# Editing a minibinder against a bacterial type 11 methyltransferase

The target was a bacterial type 11 methyltransferase, possibly a single domain of a larger protein. Its site comprised largely hydrophobic helical surfaces, some charged residues and an adjoining loop. All structures and outcomes here were predicted computationally, without experimental checks.

Target sequence: MNSDLYDSKTAENYFSNPRKEMLVFLPEKCTRLLDVGCGGGDFGALVKAEKKAEVWGVDLSSRAIESAIGKLDHAILGEFSPATALPDNYFDVITFNDSLEHFPDPMPALQLCKAKLAPGGCIICSLPNVRYIDNVMHFLIDMDWKYQDAGILDYTHLRFFTKKSMERWFVDAGYKIESITGIKPHYWSGKKIFLLRLFFGKYVEDMKYLNYVVIAKL

Starting minibinder, 91 residues: GLYERFMDTQLRILIAIEQMDPDGNNPEDDRRVIAVAEELLAVSKQMTAALGLDPDAPDDPADDSGTPLQRLARHMTYASRIAIRRLEASQ

A model of the two together, with the target as the first chain:
């Protein structure tokens, strides 16, 4: 990930998203958590409060880490790499909350997690869904791929995922998928949902969700 | 040709549904979807006939026989009928 590009984000709340909706995916036992792409530490702070967990964070943004230091037990500025000062066989949970899409190659990160996970630990990863209906309609009708400052086509995104490709990345890295769940559904009326399902069934079910969450174990 | 119109009307029904107001309470949206569904119904029955099937056979949503295109044409006939019936009932 290019730290200069990532740090160029000017909106003050870009790094300040607590991701409260991700708490439901945490296992009952969650005592040591690593948040890769932790931003300003808001999610980690929620985990500390809810689970009384020891929380570590890694982020490329110096501005984000300055905020995270006051919230997390450990806040590390830098790349998530073998050189990062992280304990081996330690974390019950490693989270990627809309962070893996900023990696030019997600595979080294997924392999590194193998060394950092405690036995029985899991990865919880949320990613933007490129098949979200608004993006599909943009691609088909506008005939465009218009990069934005945020959202699915955030110009800092280096990888784009579908439900299927997300699953494939984890399986190819040697993980077993515990679950893959759509989140942040489009606000469809009951009538609109009925009609879409009636005509297109399985082909539109994955288009409802802005993000997918994978829970994966070795 | 017929195949192109079949594909076009399927895209147009997707667009019409996607463009409905989020609360589903705009009668003009319903009329627009009905109009496209009536066209799709007509085209999908023509496709069914062109593919060697009876376009007037009773709907059987559990029938998974035939080629993918045959199944799609039967499905679009069924879905169009249901959509028209449901939306006209709410007018």
């Amino acid at each position: 990930m290019n730290s200069d590009l990532y740090d160029s984000k000017t909106a003050e709340n870009y790094f300040s998203n607590p991701r409260k909706e991700m708490l439901v995916f945490l296992p009952e036992k969650c005592t040591r958590l690593l948040d890769v792409g932790c931003g300003g530490g808001d999610f980690g702070a929620l985990v500390k409060a809810e689970k009384k967990a020891e929380v570590w964070g890694v982020d490329l943004s110096s501005r984000a880490i300055e905020s995270a230091i006051g919230k997390l037990d450990h806040a590390i500025l830098g790349e998530f790499s073998p050189a990062t000062a992280l304990p081996d066989n330690y974390f019950d949970v490693i989270t990627f909350n809309d962070s893996l899409e900023h990696f030019p190659d997600p595979m080294p990160a997924l392999q590194l997690c193998k060394a950092k996970l405690a036995p029985g630990g899991c990865i919880i990863c949320s990613l933007p869904n490129v098949r979200y209906i608004d993006n599909v309609m943009h691609f088909l009708i506008d005939m465009d791929w218009k990069y934005q400052d945020a959202g699915i086509l955030d110009y800092t995104h280096l990888r784009f995922f579908t439900k299927k490709s997300m699953e494939r990345w984890f399986v190819d890295a040697g993980y077993k998928i515990e679950s893959i769940t759509g989140i942040k559904p489009h606000y469809w009326s009951g009538k609109k949902i009925f009609l879409l399902r009636l005509f297109f069934g399985k082909y539109v079910e994955d288009m409802k969700y802005l993000n997918y969450v994978v829970i994966a174990k070795l | 040709g017929l195949y192109e119109r079949f594909m076009d009307t399927q895209l147009r029904i997707l667009i019409a549904i996607e463009q409905m107001d989020p609360d589903g309470n705009n009668p003009e949206d319903d009329r627009r979807v009905i109009a496209v569904a009536e066209e799709l119904l007509a085209v999908s029955k023509q496709m069914t006939a062109a593919l060697g099937l009876d376009p007037d056979a009773p709907d059987d949503p559990a029938d998974d026989s035939g080629t993918p295109l045959q199944r799609l044409a039967r499905h679009m006939t069924y879905a169009s009928r249901i959509a028209i019936r449901r939306l006209e009932a709410s007018q």

Binder helices 1 and 3 initially lay against target Phe194, Leu195, Leu198 and Phe199, with helix 1 also reaching target Met137 and Ile141. The binder loop after helix 1 met target Ser189 and Lys191. Each mutant was made from, and compared with, the reference: the best design so far, initially the starting one. All edits were to the binder.

## 1. p.Ile13Leu

Predicted binding for p.Ile13Leu came out level with the reference. In helix 1, leucine rested against target Phe199 as isoleucine had, suggesting that either branching pattern suited this aromatic neighbour. The reference kept Ile13.

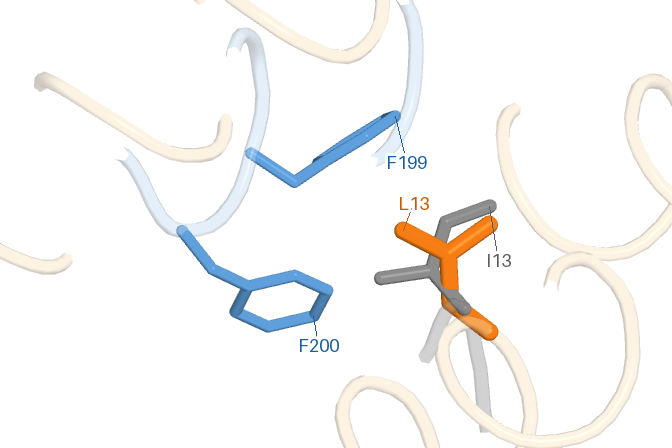
Binder p.Ile13Leu, with the old side chain in gray, the new one in orange, and target Phe199 and Phe200 in blue. Each close-up shows one of several predicted models, with close polar atoms joined by dashes; the text counts only contacts that most of the models share.

## 2. p.His75Leu + p.Tyr78Ala + p.Arg86Lys

The p.His75Leu + p.Tyr78Ala + p.Arg86Lys mutant seemed, in the prediction, to bind about as strongly as the reference. In helix 3, position 75 lost its hydrogen bonding to the backbone of target Leu198 and Phe199, and position 78 stopped grazing Leu198. Lysine preserved the contact of position 86 with target Phe194. The lost interactions appeared dispensable in this combination, and the reference stood.

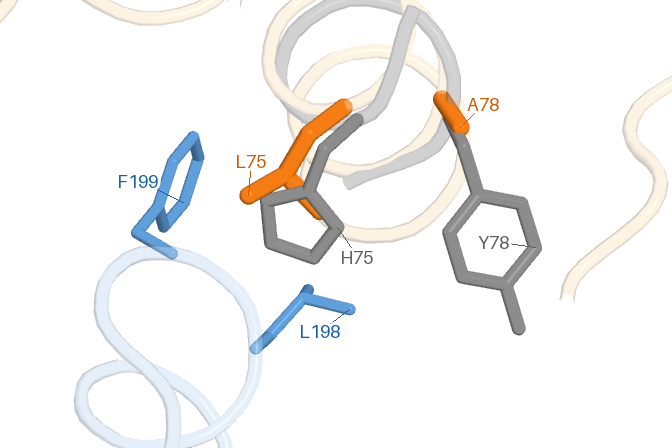
Binder p.His75Leu + p.Tyr78Ala beside target Leu198 and Phe199.

## 3. p.Glu18Tyr

In the p.Glu18Tyr mutant, the binder's predicted hold on the target was stronger. Glu18, in helix 1, had touched target Met137 but placed a negative charge near target Asp134. Tyrosine hydrogen-bonded to that aspartate and nestled among target Ile133, Asp134, Met137 and Trp188, while the backbone hydrogen bond to target Lys192 remained. Relief of repulsion and broader packing probably both helped. Tyr18 entered the reference.

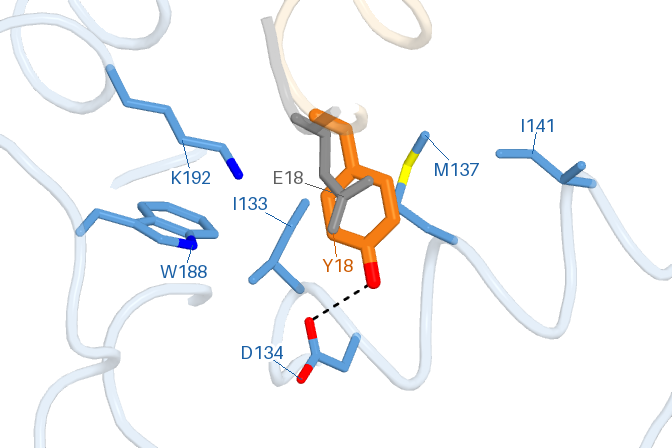
Binder p.Glu18Tyr among target Ile133, Asp134, Met137, Trp188 and Lys192.

## 4. p.Tyr18Ala + p.Asp21His + p.Leu87Gly

Following p.Tyr18Ala + p.Asp21His + p.Leu87Gly, the binder was predicted to bind more weakly. Ala18 retained only the contacts with target Met137 and Lys192. Loop position 21 no longer brushed Lys192, and position 87 in helix 3 lost target Lys191 and Leu195. Removing the tyrosine ring was a plausible cost, though inseparable from the other edits. None was kept.

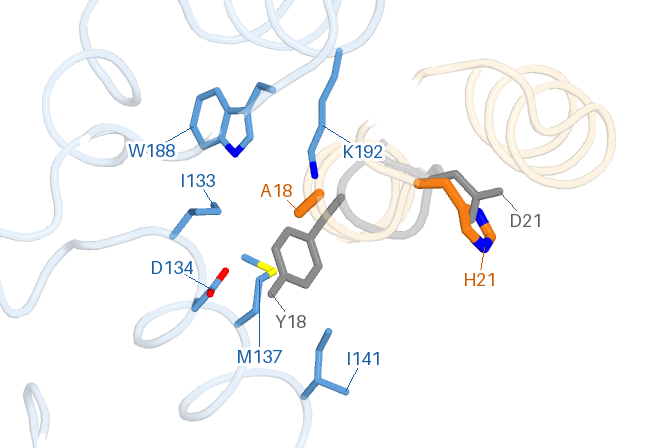
Binder p.Tyr18Ala + p.Asp21His near target Asp134, Met137, Trp188 and Lys192.

## 5. p.Pro22Glu

With p.Pro22Glu, the modelled complex seemed just as tightly bound. This loop position hydrogen-bonded to target Ser189 backbone to backbone, an interaction that either residue could supply. Pro22 stayed in the reference.

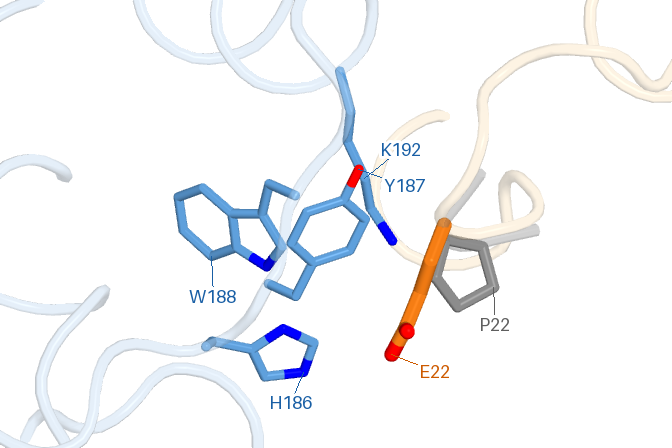
Binder p.Pro22Glu beside target His186, Tyr187, Trp188 and Lys192.

## 6. p.Leu11Gly + p.Leu14Tyr + p.Ala79Leu

For p.Leu11Gly + p.Leu14Tyr + p.Ala79Leu, computed binding showed a large loss relative to the reference. Previously, binder Leu11 had met target Leu140, Leu14 had met target Met137 and Phe200, and Ala79 had met target Leu198 and Phe199. The mutant could not be placed reliably, so its contacts offered no explanation. Glycine might have destabilized helix 1, or the larger side chains might have crowded the interface. All three edits were dropped.

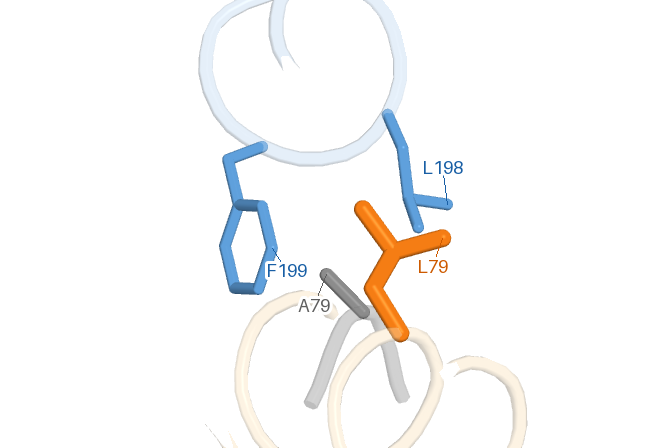
Binder p.Ala79Leu near target Leu198 and Phe199, with the mutant superimposed on the reference pose.

## 7. p.Gln10Leu + p.Tyr78Met + p.Ile82Val

Modelling suggested that p.Gln10Leu + p.Tyr78Met + p.Ile82Val bound about as strongly as the reference. Binder positions 10 and 78 still only skimmed target Phe200 and Leu198, respectively. In helix 3, the shorter Val82 still reached target Phe194 and Leu198. With contacts so similar, the tie was understandable, and the reference was retained.

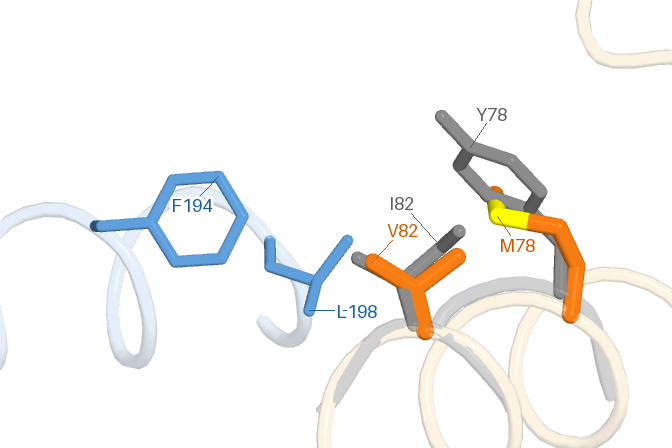
Binder p.Tyr78Met + p.Ile82Val beside target Phe194 and Leu198.

## 8. p.Ala79Ile

In the p.Ala79Ile mutant, the computed hold on the target was stronger. Both residues sat in helix 3 against target Leu198 and Phe199, but isoleucine probably filled that hydrophobic space more completely. Other contacts shifted too: binder Leu14 exchanged target Met137 for Phe199, and binder Arg86 reached target Lys191, while binder Ile13 and Leu40 lost packing against target Phe200 and Phe199, respectively. Ile79 was carried forward.

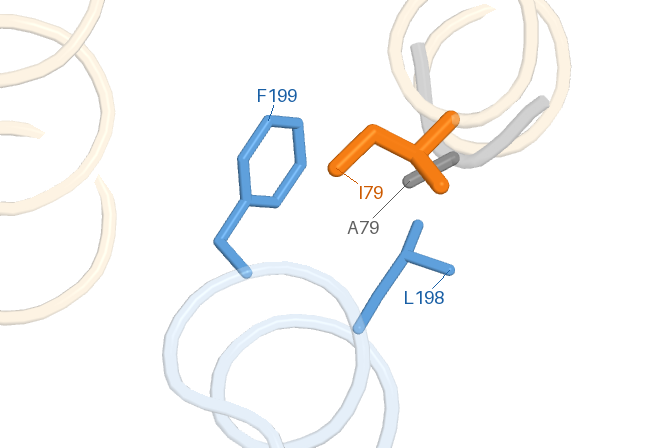
Binder p.Ala79Ile facing target Leu198 and Phe199.

## 9. p.Ile17Phe

Following p.Ile17Phe, predicted binding was far weaker. This helix 1 position contacted target Leu195, Leu196 and Phe199 before and after, so its partners alone did not explain the drop. Target Phe199 lost binder Ala83 and gained binder Met76, hinting that the rigid, bulkier ring disturbed a close fit. Ile17 stayed.

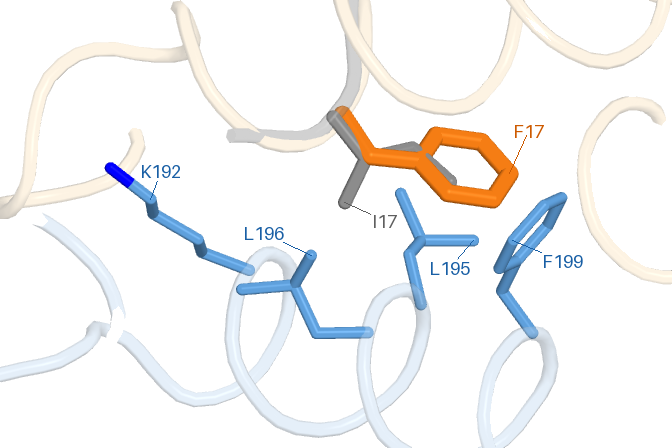
Binder p.Ile17Phe among target Lys192, Leu195, Leu196 and Phe199.

## 10. p.Ile13Ala + p.Leu14Phe + p.Ile79Ala

With p.Ile13Ala + p.Leu14Phe + p.Ile79Ala, the modelled complex seemed more loosely bound. Binder positions 13 and 14 both lost target Phe199, although Phe14 kept target Phe200 and added Met137 and Leu196. Ala79 still touched target Leu198 and Phe199 but reversed the favorable edit of mutant 8. Thinner packing around Phe199 was a likely cause, and the reference stood.

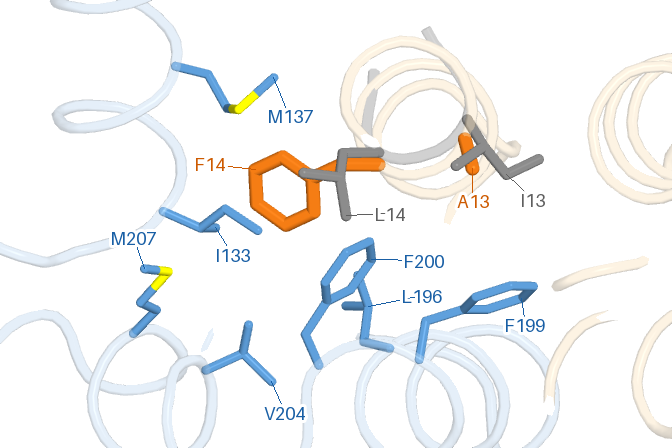
Binder p.Ile13Ala + p.Leu14Phe near target Met137, Leu196, Phe199 and Phe200.

## 11. p.Leu14Met + p.Gln19Arg + p.Pro22Glu

For p.Leu14Met + p.Gln19Arg + p.Pro22Glu, predicted binding showed a gain over the reference. In helix 1, Met14 kept target Phe200 but not Phe199, and Arg19 newly grazed target Ile141. Glu22 preserved the bonds to target Ser189, lay against target His186 and Trp188, and hydrogen-bonded to His186. Binder Tyr18 lost its hydrogen bond to target Asp134.

The new loop contacts may have helped, but p.Pro22Glu alone had been neutral in an earlier background, so no single edit could take the credit. All three entered the reference.

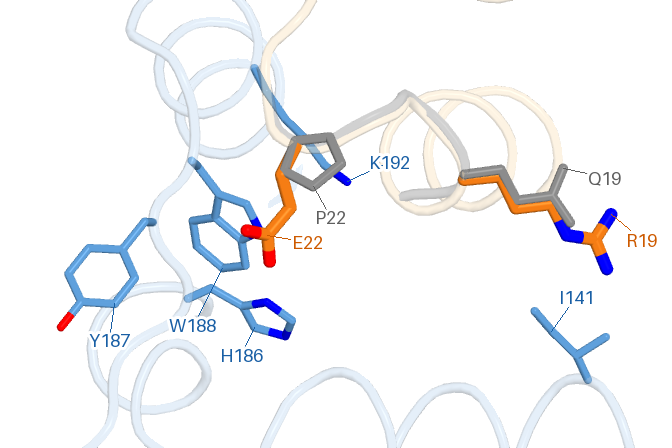
Binder p.Gln19Arg + p.Pro22Glu near target Ile141, His186, Trp188 and Lys192.

## 12. p.Glu22Asp

The p.Glu22Asp mutant appeared, by prediction, to bind about as strongly as the reference. The shorter acid stopped packing against target His186 but kept that hydrogen bond, adding another to target Trp188 and a salt bridge with target Lys192. Such additions can yield little, since polar groups must give up water to pair. Glu22 remained.

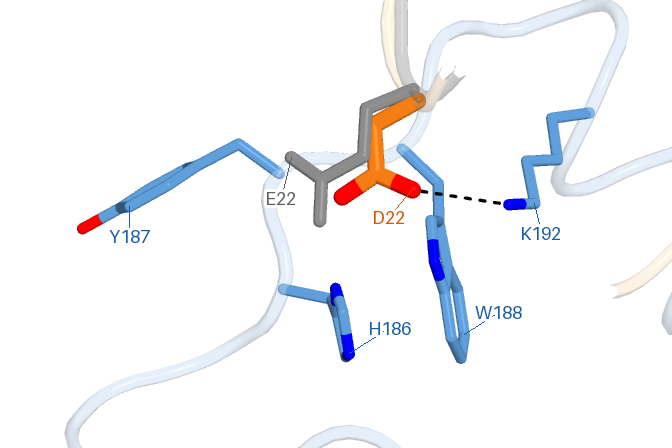
Binder p.Glu22Asp beside target His186, Tyr187, Trp188 and Lys192.

## 13. p.Ile13Tyr + p.Glu22Gln + p.Ile79Tyr

In the p.Ile13Tyr + p.Glu22Gln + p.Ile79Tyr mutant, the predicted hold was far weaker. Tyr13 still met target Phe199, but binder positions 17, 79 and 83 all lost that ring, even as Met14 gained it. In the loop, Gln22 lost target His186. The bulky tyrosines may have disrupted the fit around Phe199, though the loop edit could also have contributed. None was kept.

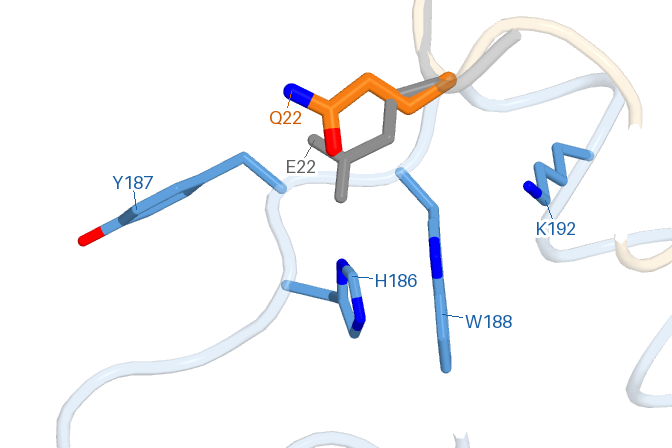
Binder p.Glu22Gln beside target His186, Tyr187, Trp188 and Lys192.

## 14. p.Leu11Gly + p.Ile79Val + p.Ile82Val

Following p.Leu11Gly + p.Ile79Val + p.Ile82Val, the binder was expected to bind more weakly. Gly11 lost a faint contact with target Leu140, while both valines kept their partners among target Phe194, Leu198 and Phe199. The contacts explained little. Since Val82 had been tolerated in mutant 7, a more flexible helix 1 or poorer filling at position 79 seemed likelier causes. The reference was unchanged.

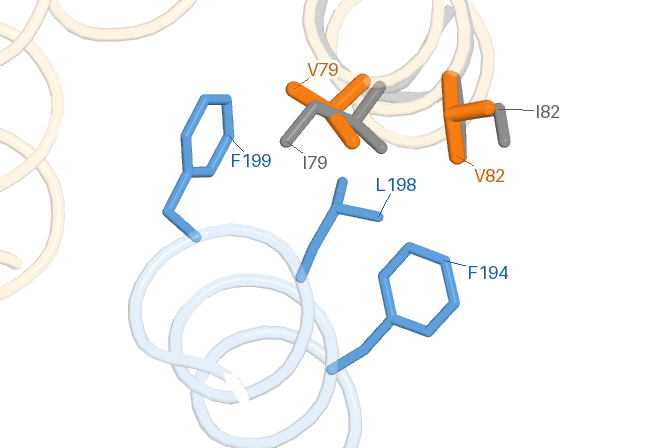
Binder p.Ile79Val + p.Ile82Val facing target Phe194, Leu198 and Phe199.

## 15. p.Ala83Phe

With p.Ala83Phe, the computed complex seemed far more loosely bound. Alanine in helix 3 had touched target Phe199. Phenylalanine also reached target Leu195 and Leu198, while binder Arg86 lost target Lys191. Despite its wider reach, the ring probably acted as a wedge where a methyl group had fitted. Ala83 stayed.

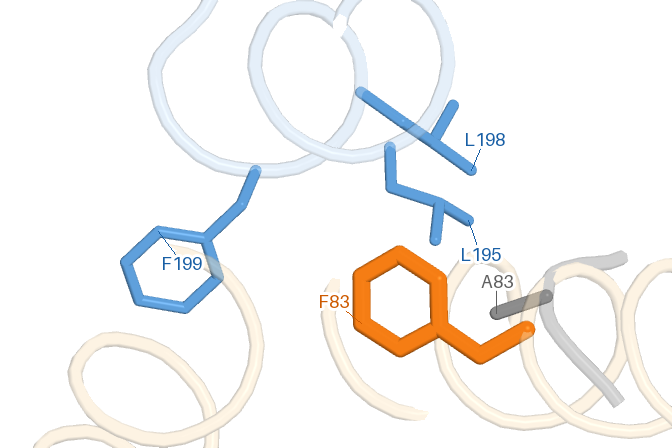
Binder p.Ala83Phe among target Leu195, Leu198 and Phe199.

## 16. p.Leu40Tyr

For p.Leu40Tyr, predicted binding showed a loss relative to the reference. Leucine in helix 2 had only brushed target Phe199, whereas tyrosine pressed against it, and binder Tyr18 regained its hydrogen bond to target Asp134. These contacts did not explain the loss; perhaps the larger, more polar residue fitted poorly among the binder's own helices. Leu40 was retained.

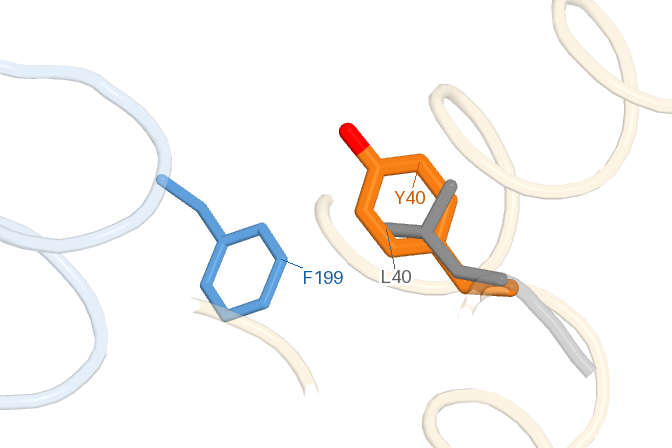
Binder p.Leu40Tyr beside target Phe199.

## The final design

The best design was mutant 11, carrying p.Leu14Met + p.Glu18Tyr + p.Gln19Arg + p.Pro22Glu + p.Ala79Ile. It was predicted to bind far better than the start, with a confidently modelled interface.

Final sequence: GLYERFMDTQLRIMIAIYRMDEDGNNPEDDRRVIAVAEELLAVSKQMTAALGLDPDAPDDPADDSGTPLQRLARHMTYISRIAIRRLEASQ

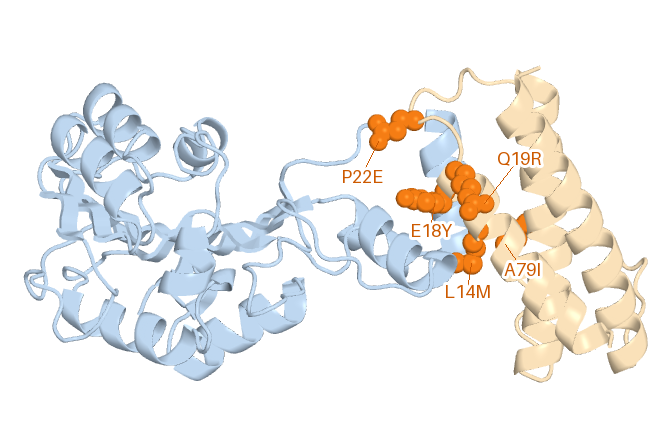
The final complex, with the target in pale blue, the binder in pale orange and side chains differing from the start as orange spheres.

## What this target wants from a binder

The predictions favored a closely fitted hydrophobic surface around target Phe199 and its neighbours Leu195 and Leu198. On the binder, that meant isoleucine at 17 and 79, isoleucine or leucine at 13, and a small alanine at 83. Binder Met14, Ile15, Ile82 and Leu87 extended this surface to target Phe200, Ile141, Phe194 and Leu195, respectively.

Beside this patch, the predictions favored tyrosine at binder position 18, facing target Asp134 and Met137, and accepted either acid at 22, near target His186 and Trp188. The final design also preserved the loop's backbone hydrogen bonds to target Ser189 and Lys191, and the salt bridge from binder Asp30 to Lys191.

The predictions argued against an acid next to target Asp134 and against the aromatic replacements tried at binder positions 17, 40 and 83. Glycine at 11 and leucine or tyrosine at 79 were also suspect, though tested only alongside other edits. Added bulk appeared useful only where the interface had room for its shape.